Side-chain swaps in a nanobody against a ribonuclease H1 N-terminal domain-containing protein

The target, a ribonuclease H1 N-terminal domain-containing protein from leotiomyceta (possibly one domain of it): MVSERRRNNLEYYAVVTGRLDEPAIFSSWGDAHPRVTGCKAEFKGFVSIQEARDYMERKGFAGWKEIIKDTALETTPARNSMAYYAVAHGANPGIRDFWYGPEGASQAVHEISGACHKHFRTKEQAEAFIEDWKETYAEVWRRAVKEALDNGLRPLGMKLDTKEILRGANQDPAINGISQRFDSVMSFT

The starting nanobody: EVQLVESGGGLVQAGGSLRLSCAASGFTISRLLMDWYRQAPGKQRVVVASIFPGGTTKYSNSVKGRFTISRDNAKNTVYLQMNSLKPEDTAVYYCAAKNIWSFSDSNQYWGQGTQVTVSS

Predicted starting complex, target first:
């Protein structure tokens, strides 16, 4: 009960490895999720920036990037206030102000591999989260395609499955990122 | 052919230094995560140093301050400078390359390994 409430208060995501060129701390889960989902990644979510920095130091880094957005800070709804449930990736992406029920956010992410969602204090924060996710998903895909081209592949010899890029167990930043890799999302031979 | 070839291993007295090299052929290392692993007799292979595509380095606690990983993109080679060597550093050292932007398991490459023996 208490630990579940604490997990919902995460504001910083420290990423050691994943789909990024340098270790980084993100304030936006939308900026982090496509980089750590469906791939072998190491990351953890924290309530405070200092905890995230301490984690990076314990991992052996003397430096990392910090990508902190005002729209992704202080996102936890006040008790007894309306919350905005944002689904960036799921069956019915969008923003709702309720979790349960036929059109609730719970149904939009139920049993969806690689689903991305979070609740917010304001609608503006929820909108920014979805936009962050869209931009990051596009960047991850762009980099994967560019990497294939740089290795000599061309469109006729590529098998690209955009549906599979995020496939994997749902990520839980409080416990650590999923360590499983896709068997093959993109073939280059 | 895609290969990683380690060199520079050998026998050295405690307190000495060695520089390992890992030369890549058939692919370019500049955008890859490059690791040095070691495997001591009877133990699991563990990472001791990493260099990220952006240049950030990471070290295990056992080698921090004594080992330095570096990359020369022009020579397509990664180095491990090992100073203040201890008998506990005795192991086979492996170079590994990971394409962190690929979603295929076949995009990780390993060298054959080079033996480092540190005598007391």
């Amino acid at each position: 009960m208490v630990s579940e409430r604490r997990r919902n208060n995460l504001e910083y995501y420290a990423v050691v490895t994943g789909r990024l060129d340098e270790p980084a701390i993100f304030s936006s889960w939308g900026d982090a999720h496509p980089r750590v989902t469906g791939c072998k990644a190491e990351f953890k979510g924290f309530v405070s920036i200092q905890e995230a920095r301490d984690y990076m130091e314990r991992k052996g880094f003397a430096g990392w990037k910090e990508i902190i957005k005002d729209t992704a800070l202080e996102t936890t709804p006040a008790r007894n206030s309306m919350a905005y449930y944002a689904v960036a990736h799921g069956a019915n992406p969008g923003i709702r102000d309720f979790w349960y029920g036929p059109e609730g956010a719970s149904q939009a992410v139920h049993e969806i591999s690689g689903a991305c969602h979070k609740h917010f204090r304001t609608k503006e924060q929820a909108e920014a989260f979805i936009e962050d996710w869209k931009e990051t998903y596009a960047e991850v895909w762009r980099r994967a395609v560019k990497e294939a081209l740089d290795n000599g592949l061309r469109p006729l010899g590529m098998k690209l499955d955009t549906k599979e890029i995020l496939r994997g167990a749902n990520q839980d930043p409080a416990i650590n990122g999923i360590s499983q890799r896709f068997d093959s999302v993109m073939s280059f031979t | 052919e895609v290969q990683l070839v380690e060199s520079g291993g050998g026998l050295v007295q405690a307190g000495g230094s060695l520089r390992l090299s890992c030369a890549a052929s058939g692919f370019t290392i500049s955008r890859l995560l490059m690791d040095w692993y070691r495997q001591a007799p009877g133990k699991q292979r563990v990472v001791v140093a990493s260099i990220f595509p952006g240049g950030t380095t990471k070290y295990s606690n056992s080698v921090k301050g004594r080992f330095t990983i570096s990359r020369d993109n022009a020579k397509n080679t990664v180095y491990l400078q090992m100073n203040s060597l201890k008998p506990e550093d005795t192991a086979v050292y492996y170079c590994a390359a990971k394409n962190i932007w690929s979603f295929s398991d076949s995009n990780q490459y390993w060298g054959q390994g080079t033996q480092v023996t540190v005598s007391s």

At the outset, the binder's CDR2 loop lies against target T17, D21, E22, P23 and F61. Its CDR3 reaches target R19 and L20, the helix bearing V140 to E147, and I165, R181 and V185. Numbering runs sequentially along each chain, not by an antibody scheme. Nothing here is measured: all structures and outcomes are computed predictions.

Binder G54, in CDR2, hydrogen-bonds through its backbone to target D21 and E22. How does predicted affinity change with G54→A?

Result: It holds steady, and G54 stays. Alanine keeps the D21 bond and trades the E22 bond for packing against both residues, apparently an even exchange.

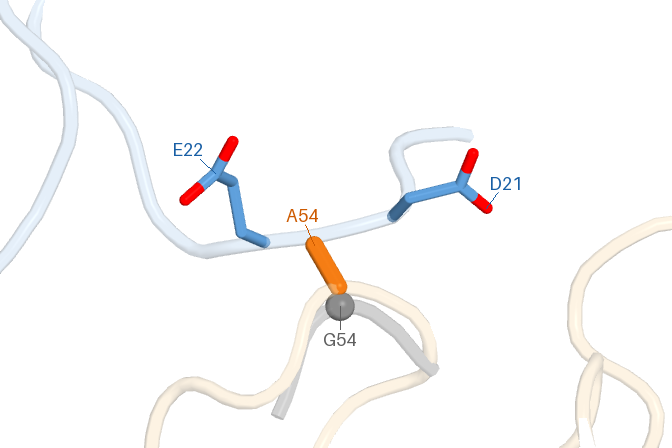
G54→A beside target D21 and E22, with the old side chain gray, the new one orange and target residues blue. Throughout, dashed lines are the polar contacts of just the one model drawn; the text goes by what most predictions agree on, which may be fewer bonds.

Binder N99, in CDR3, rests against target E147. Which way does predicted affinity move with N99→Y?

Result: Upward, and Y99 is carried forward. Tyrosine still touches E147 and also meets and hydrogen-bonds to target N151, while binder F103 gains target W141. Reaching one helical turn further probably explains the gain.

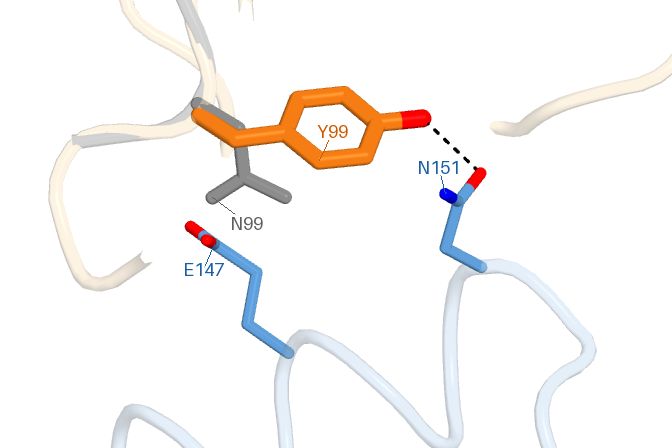
N99→Y with target E147 and N151.

Binder W101, in CDR3, lies among target R19, L20, V140, R143 and E147 and hydrogen-bonds to D21. Is W101→E harmful or helpful to the modelled complex?

Result: Very harmful. The variant cannot be placed reliably on the target. Glutamate likely fails by removing a broad ring and bringing negative charge near D21 and E147.

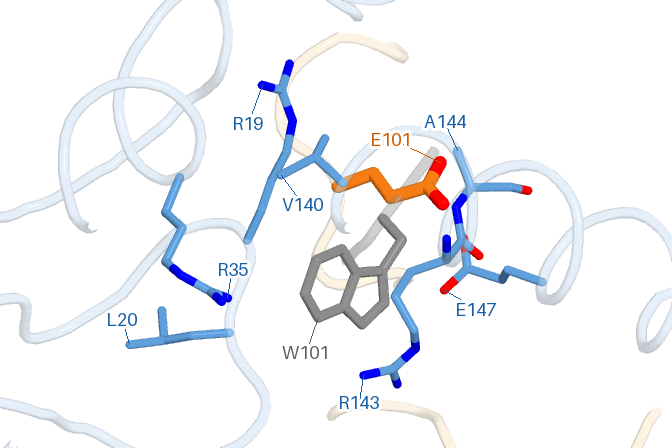
W101→E laid onto the earlier pose, with target R19, L20, V140, R143 and E147.

Binder F52, in CDR2, covers target T17, D21, E22, P23 and F61. Would F52→I tighten or loosen the predicted grip?

Result: Loosen it. Isoleucine reaches only P23, the binder shifts, and its W101 loses the bond to target D21. A side chain that branches close to the backbone may cover this patch poorly.

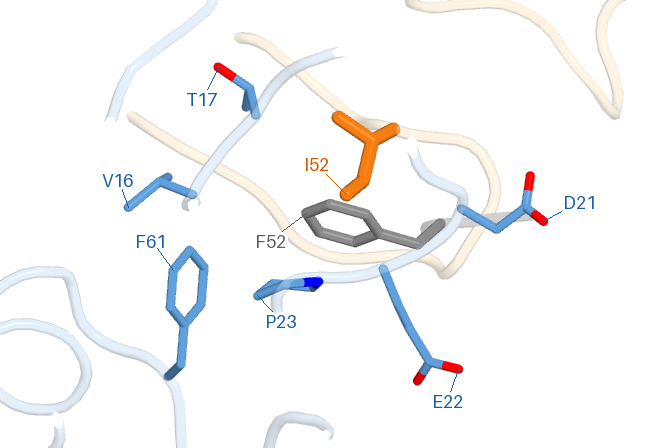
F52→I with target T17, D21, E22, P23 and F61.

Binder W101 spans the target's R19 loop and V140 helix, while S106, also in CDR3, has no lasting contact. Is W101→M/S106→L predicted to give a stronger binder, a weaker one or no change?

Result: A weaker binder. In a shifted pose, M101 touches target R19, V140, R143, A144 and E147 but loses L20 and the D21 bond, and L106 meets target N151. The missing ring is a plausible cause, though the swaps are not tested apart.

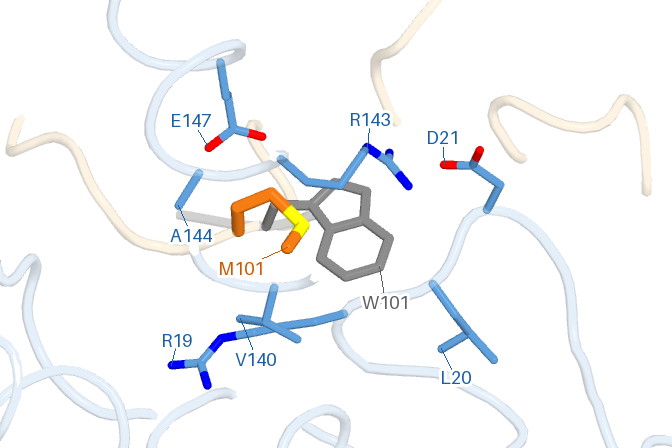
W101→M with target R19, L20, D21, V140, R143 and E147.

Binder F52 sits against target P23, F61 and their neighbors. Would F52→N improve predicted binding over the best design so far?

Result: No, it is a large setback, with no dependable pose. Small, polar asparagine is probably a poor partner for the nonpolar proline and phenylalanine rings.

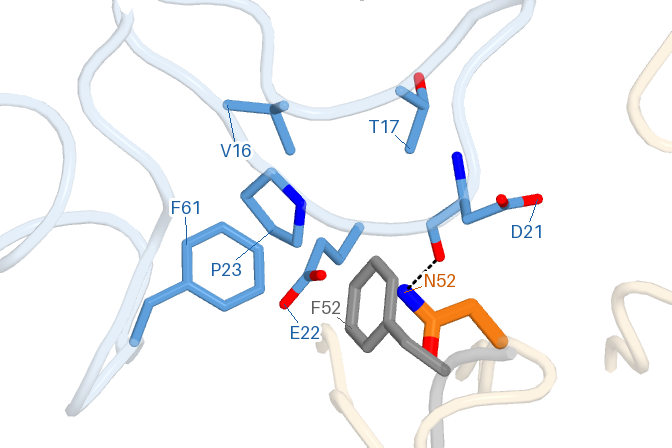
F52→N with target T17, D21, E22, P23 and F61.

The same binder ring also reaches target T17, D21 and E22. What happens to predicted affinity with F52→L?

Result: It stays about level, and F52 remains. Leucine touches target E22 and P23, and as the binder shifts, its K58 pairs with target E42. Isoleucine gains that salt bridge too, so leucine's better showing may come from its shape.

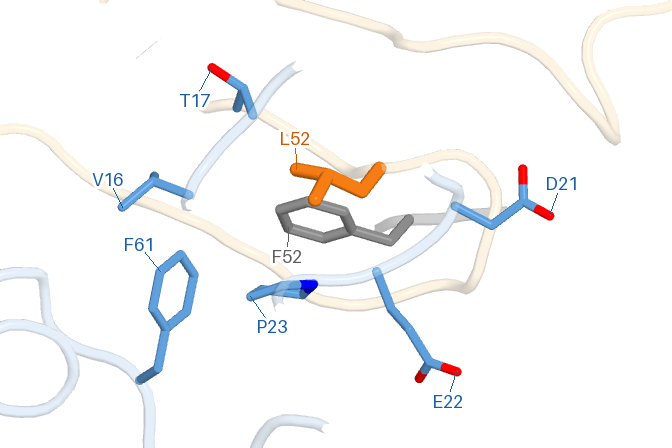
F52→L with target T17, D21, E22, P23 and F61.

Binder G54 and CDR3's I100 make backbone hydrogen bonds to target D21 and E147, respectively. Where does predicted affinity go with G54→N/I100→T?

Result: Downward. N54 keeps the D21 bond and adds one to target E22, while T100 only grazes E147 and the target's G18 to D21 loop. Losing nonpolar bulk at 100 may matter, but neither swap can be blamed alone.

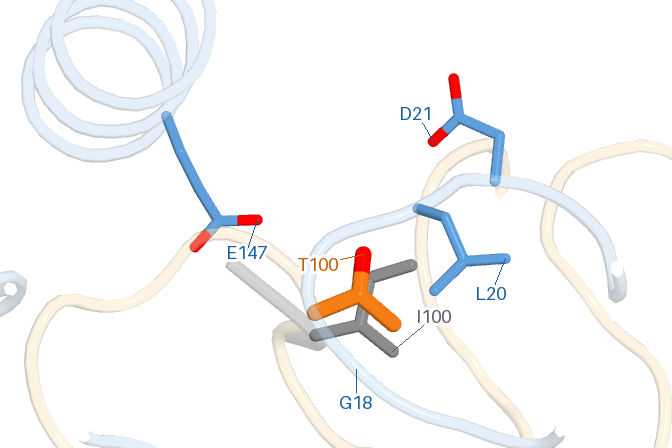
I100→T with target G18, L20, D21 and E147.

Binder S102, in CDR3, just brushes target E147. Does S102→L help or harm the modelled complex?

Result: Neither, so S102 stays. Leucine meets target A144, V185 and M186, and its backbone bonds to E147. However, binder W101 loses its bond to target D21 and binder F103 leaves target W141, which may cancel the gains.

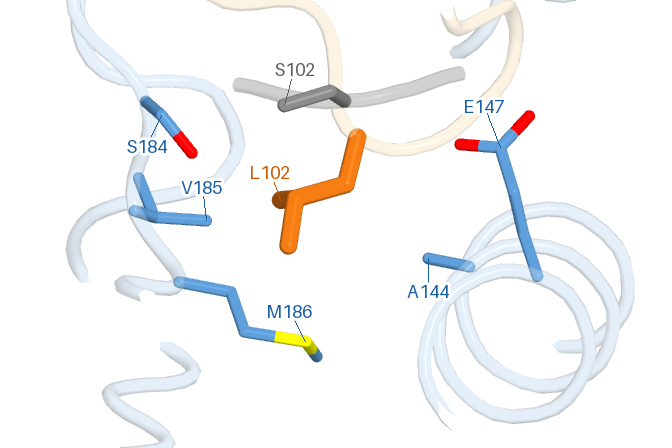
S102→L with target A144, E147, V185 and M186.

Binder I100 bonds through its backbone to target E147. Would I100→L be expected to tighten or loosen the grip?

Result: Tighten it, and L100 joins Y99 in the best design so far. Leucine only skims E147 and the target's G18 to D21 loop, and binder W101 loses its E147 contact. The contacts do not explain the gain.

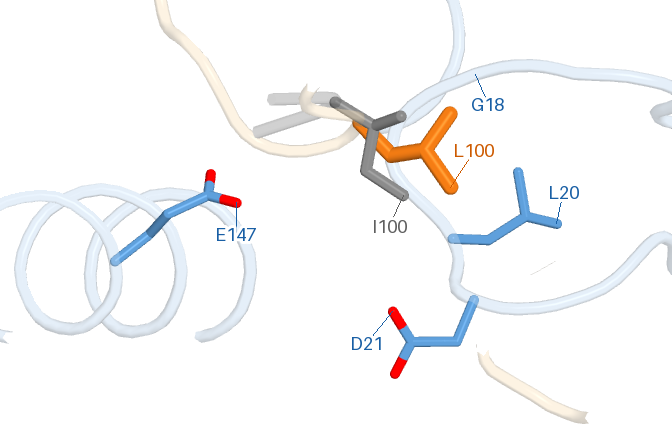
I100→L with target G18, L20, D21 and E147.

Binder W101 now nestles against target R19, L20, D21, V140 and R143, still hydrogen-bonded to D21. Is predicted binding with W101→D stronger, weaker or unchanged?

Result: Far weaker, and no trustworthy pose emerges. Aspartate probably leaves most of the ring's space empty and may repel D21.

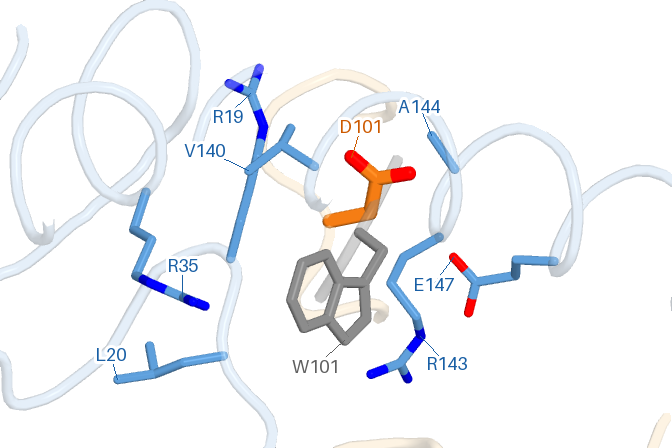
W101→D laid onto the earlier pose, with target R19, L20, V140, R143 and E147.

Binder W101's partners include the nonpolar target residues L20 and V140. Would W101→L bind better than the best design so far in the prediction?

Result: No, it is a major setback, with no convincing placement. Being hydrophobic seems insufficient here, since leucine lacks both tryptophan's flat surface and its hydrogen-bond donor.

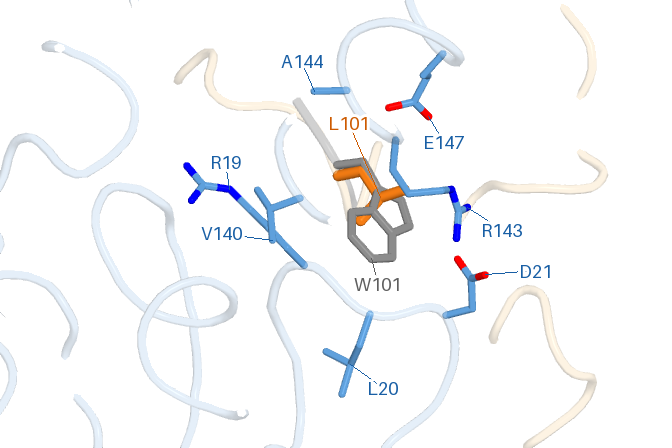
W101→L laid onto the earlier pose, with target R19, L20, D21, V140 and R143.

In CDR2, binder F52 touches target T17, E22, P23 and F61, and binder K58 lies along target K59, G60 and F61. How does predicted affinity respond to F52→N/K58→L?

Result: It falls steeply, and the pose is uncertain. F52→N alone does similar damage, so this variant says little about L58.

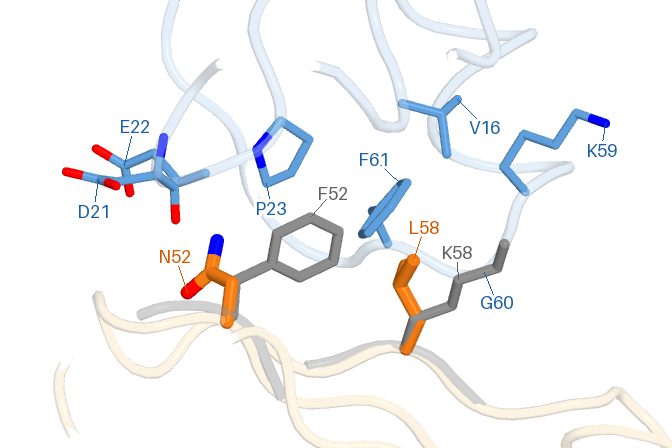
F52→N/K58→L laid onto the earlier pose, with target E22, P23, K59, G60 and F61.

Binder P53, in CDR2, leans on target D21. In which direction does P53→N move predicted affinity?

Result: Downward, although asparagine keeps the contact and adds a hydrogen bond to D21. Proline's rigidity may hold the loop in a shape worth more than that bond.

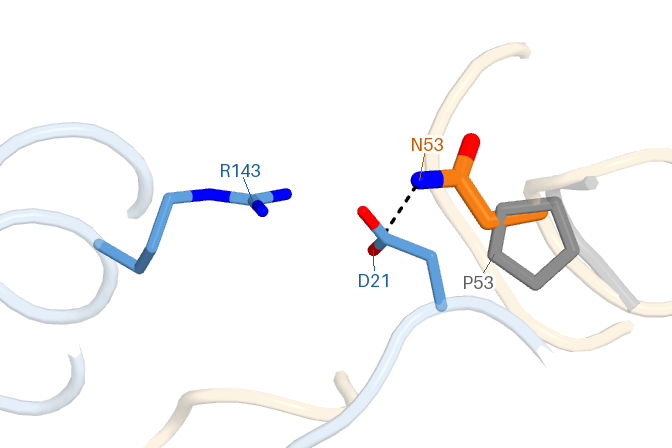
P53→N with target D21 and R143.

In CDR2, binder T56 touches target P23 and F61, and binder K58 runs beside target K59 to F61. Is T56→Y/K58→R harmful or helpful to the modelled complex?

Result: Helpful, and both swaps are carried forward. Y56 spreads across target E22, P23, G63, W64 and K65. R58 stays against G60 and F61 and forms a salt bridge with target E42. The wider ring, the charge pair or both could be responsible.

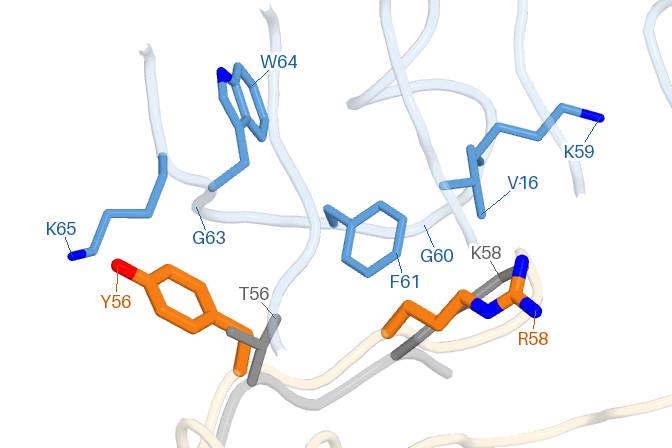
T56→Y/K58→R with target K59, G60, F61, G63, W64 and K65.

Binder W101 sits between the target's R19 loop and V140 helix, and CDR3's F103 among target W141, A144, I165, V185 and M186. Would W101→D/F103→Y tighten or loosen the predicted grip?

Result: Loosen it. The binder moves, leaving D101 touching only target R19 and taking Y103 to target G38 and C39. W101→D alone is very damaging, so the tyrosine's own effect is unclear.

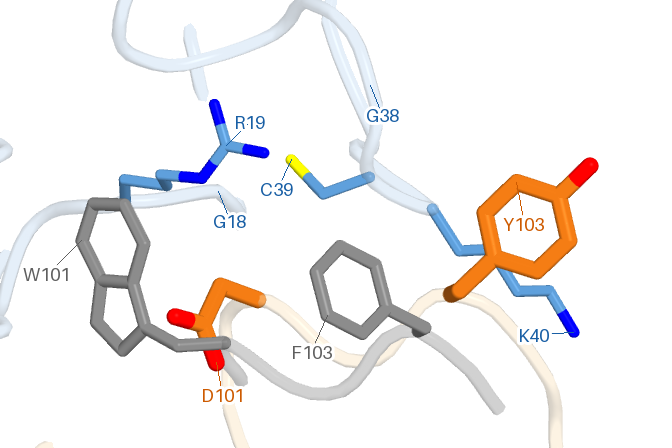
W101→D/F103→Y with the old binder laid onto the new pose, beside target R19, G38, C39 and K40.

Binder N107, in CDR3, makes only glancing contact with target F188. Is N107→G predicted to make a stronger binder, a weaker one or no difference?

Result: No real difference, and N107 stays. Glycine has no lasting contact, the pose shifts, and the backbone of binder S102 bonds to target R19. The asparagine probably contributes little.

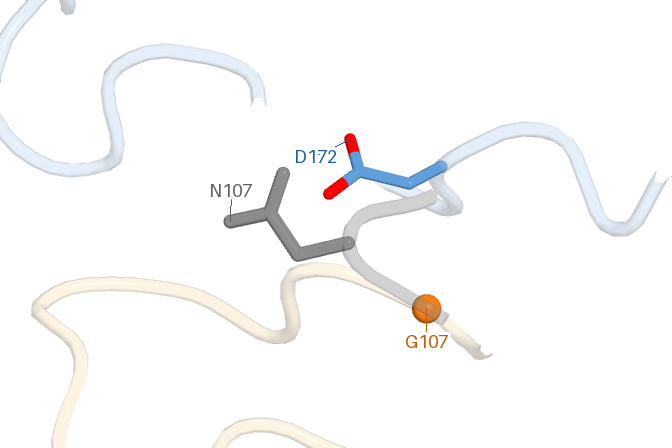
N107→G with the old binder laid onto the new pose, beside target D172.

The best design overall carries T56→Y/K58→R/N99→Y/I100→L. It is predicted to bind far better than the start, with a confidently modelled interface.

Its sequence: EVQLVESGGGLVQAGGSLRLSCAASGFTISRLLMDWYRQAPGKQRVVVASIFPGGYTRYSNSVKGRFTISRDNAKNTVYLQMNSLKPEDTAVYYCAAKYLWSFSDSNQYWGQGTQVTVSS

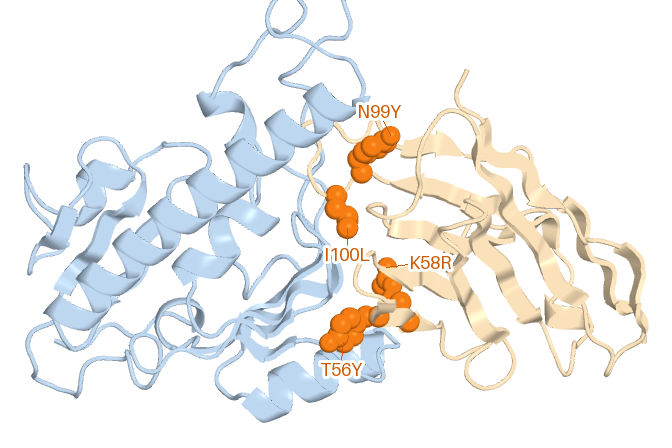
The final complex, with the target pale blue, the binder pale orange and side chains that differ from the start as orange spheres.

What does this target want from a binder? In CDR3, the predictions favor tryptophan at 101, bridging the target's R19 loop and V140 helix and bonding to target D21. Every variant that replaces it fares worse. They also favor tyrosine at 99, reaching target N151, and leucine at 100, for unclear reasons. Binder F103 occupies a hydrophobic patch, and binder R31 and D105 pair with target E147 and R181, though none of these is tested alone.

In CDR2, the predictions favor phenylalanine or leucine at 52 against target P23, proline at 53, glycine or alanine at 54, and Y56 together with R58, reaching target W64 and E42. They argue against acidic residues or leucine at 101, and against asparagine or isoleucine at 52. Added contacts alone are a poor guide, since those at binder positions 53 and 102 bring no predicted gain.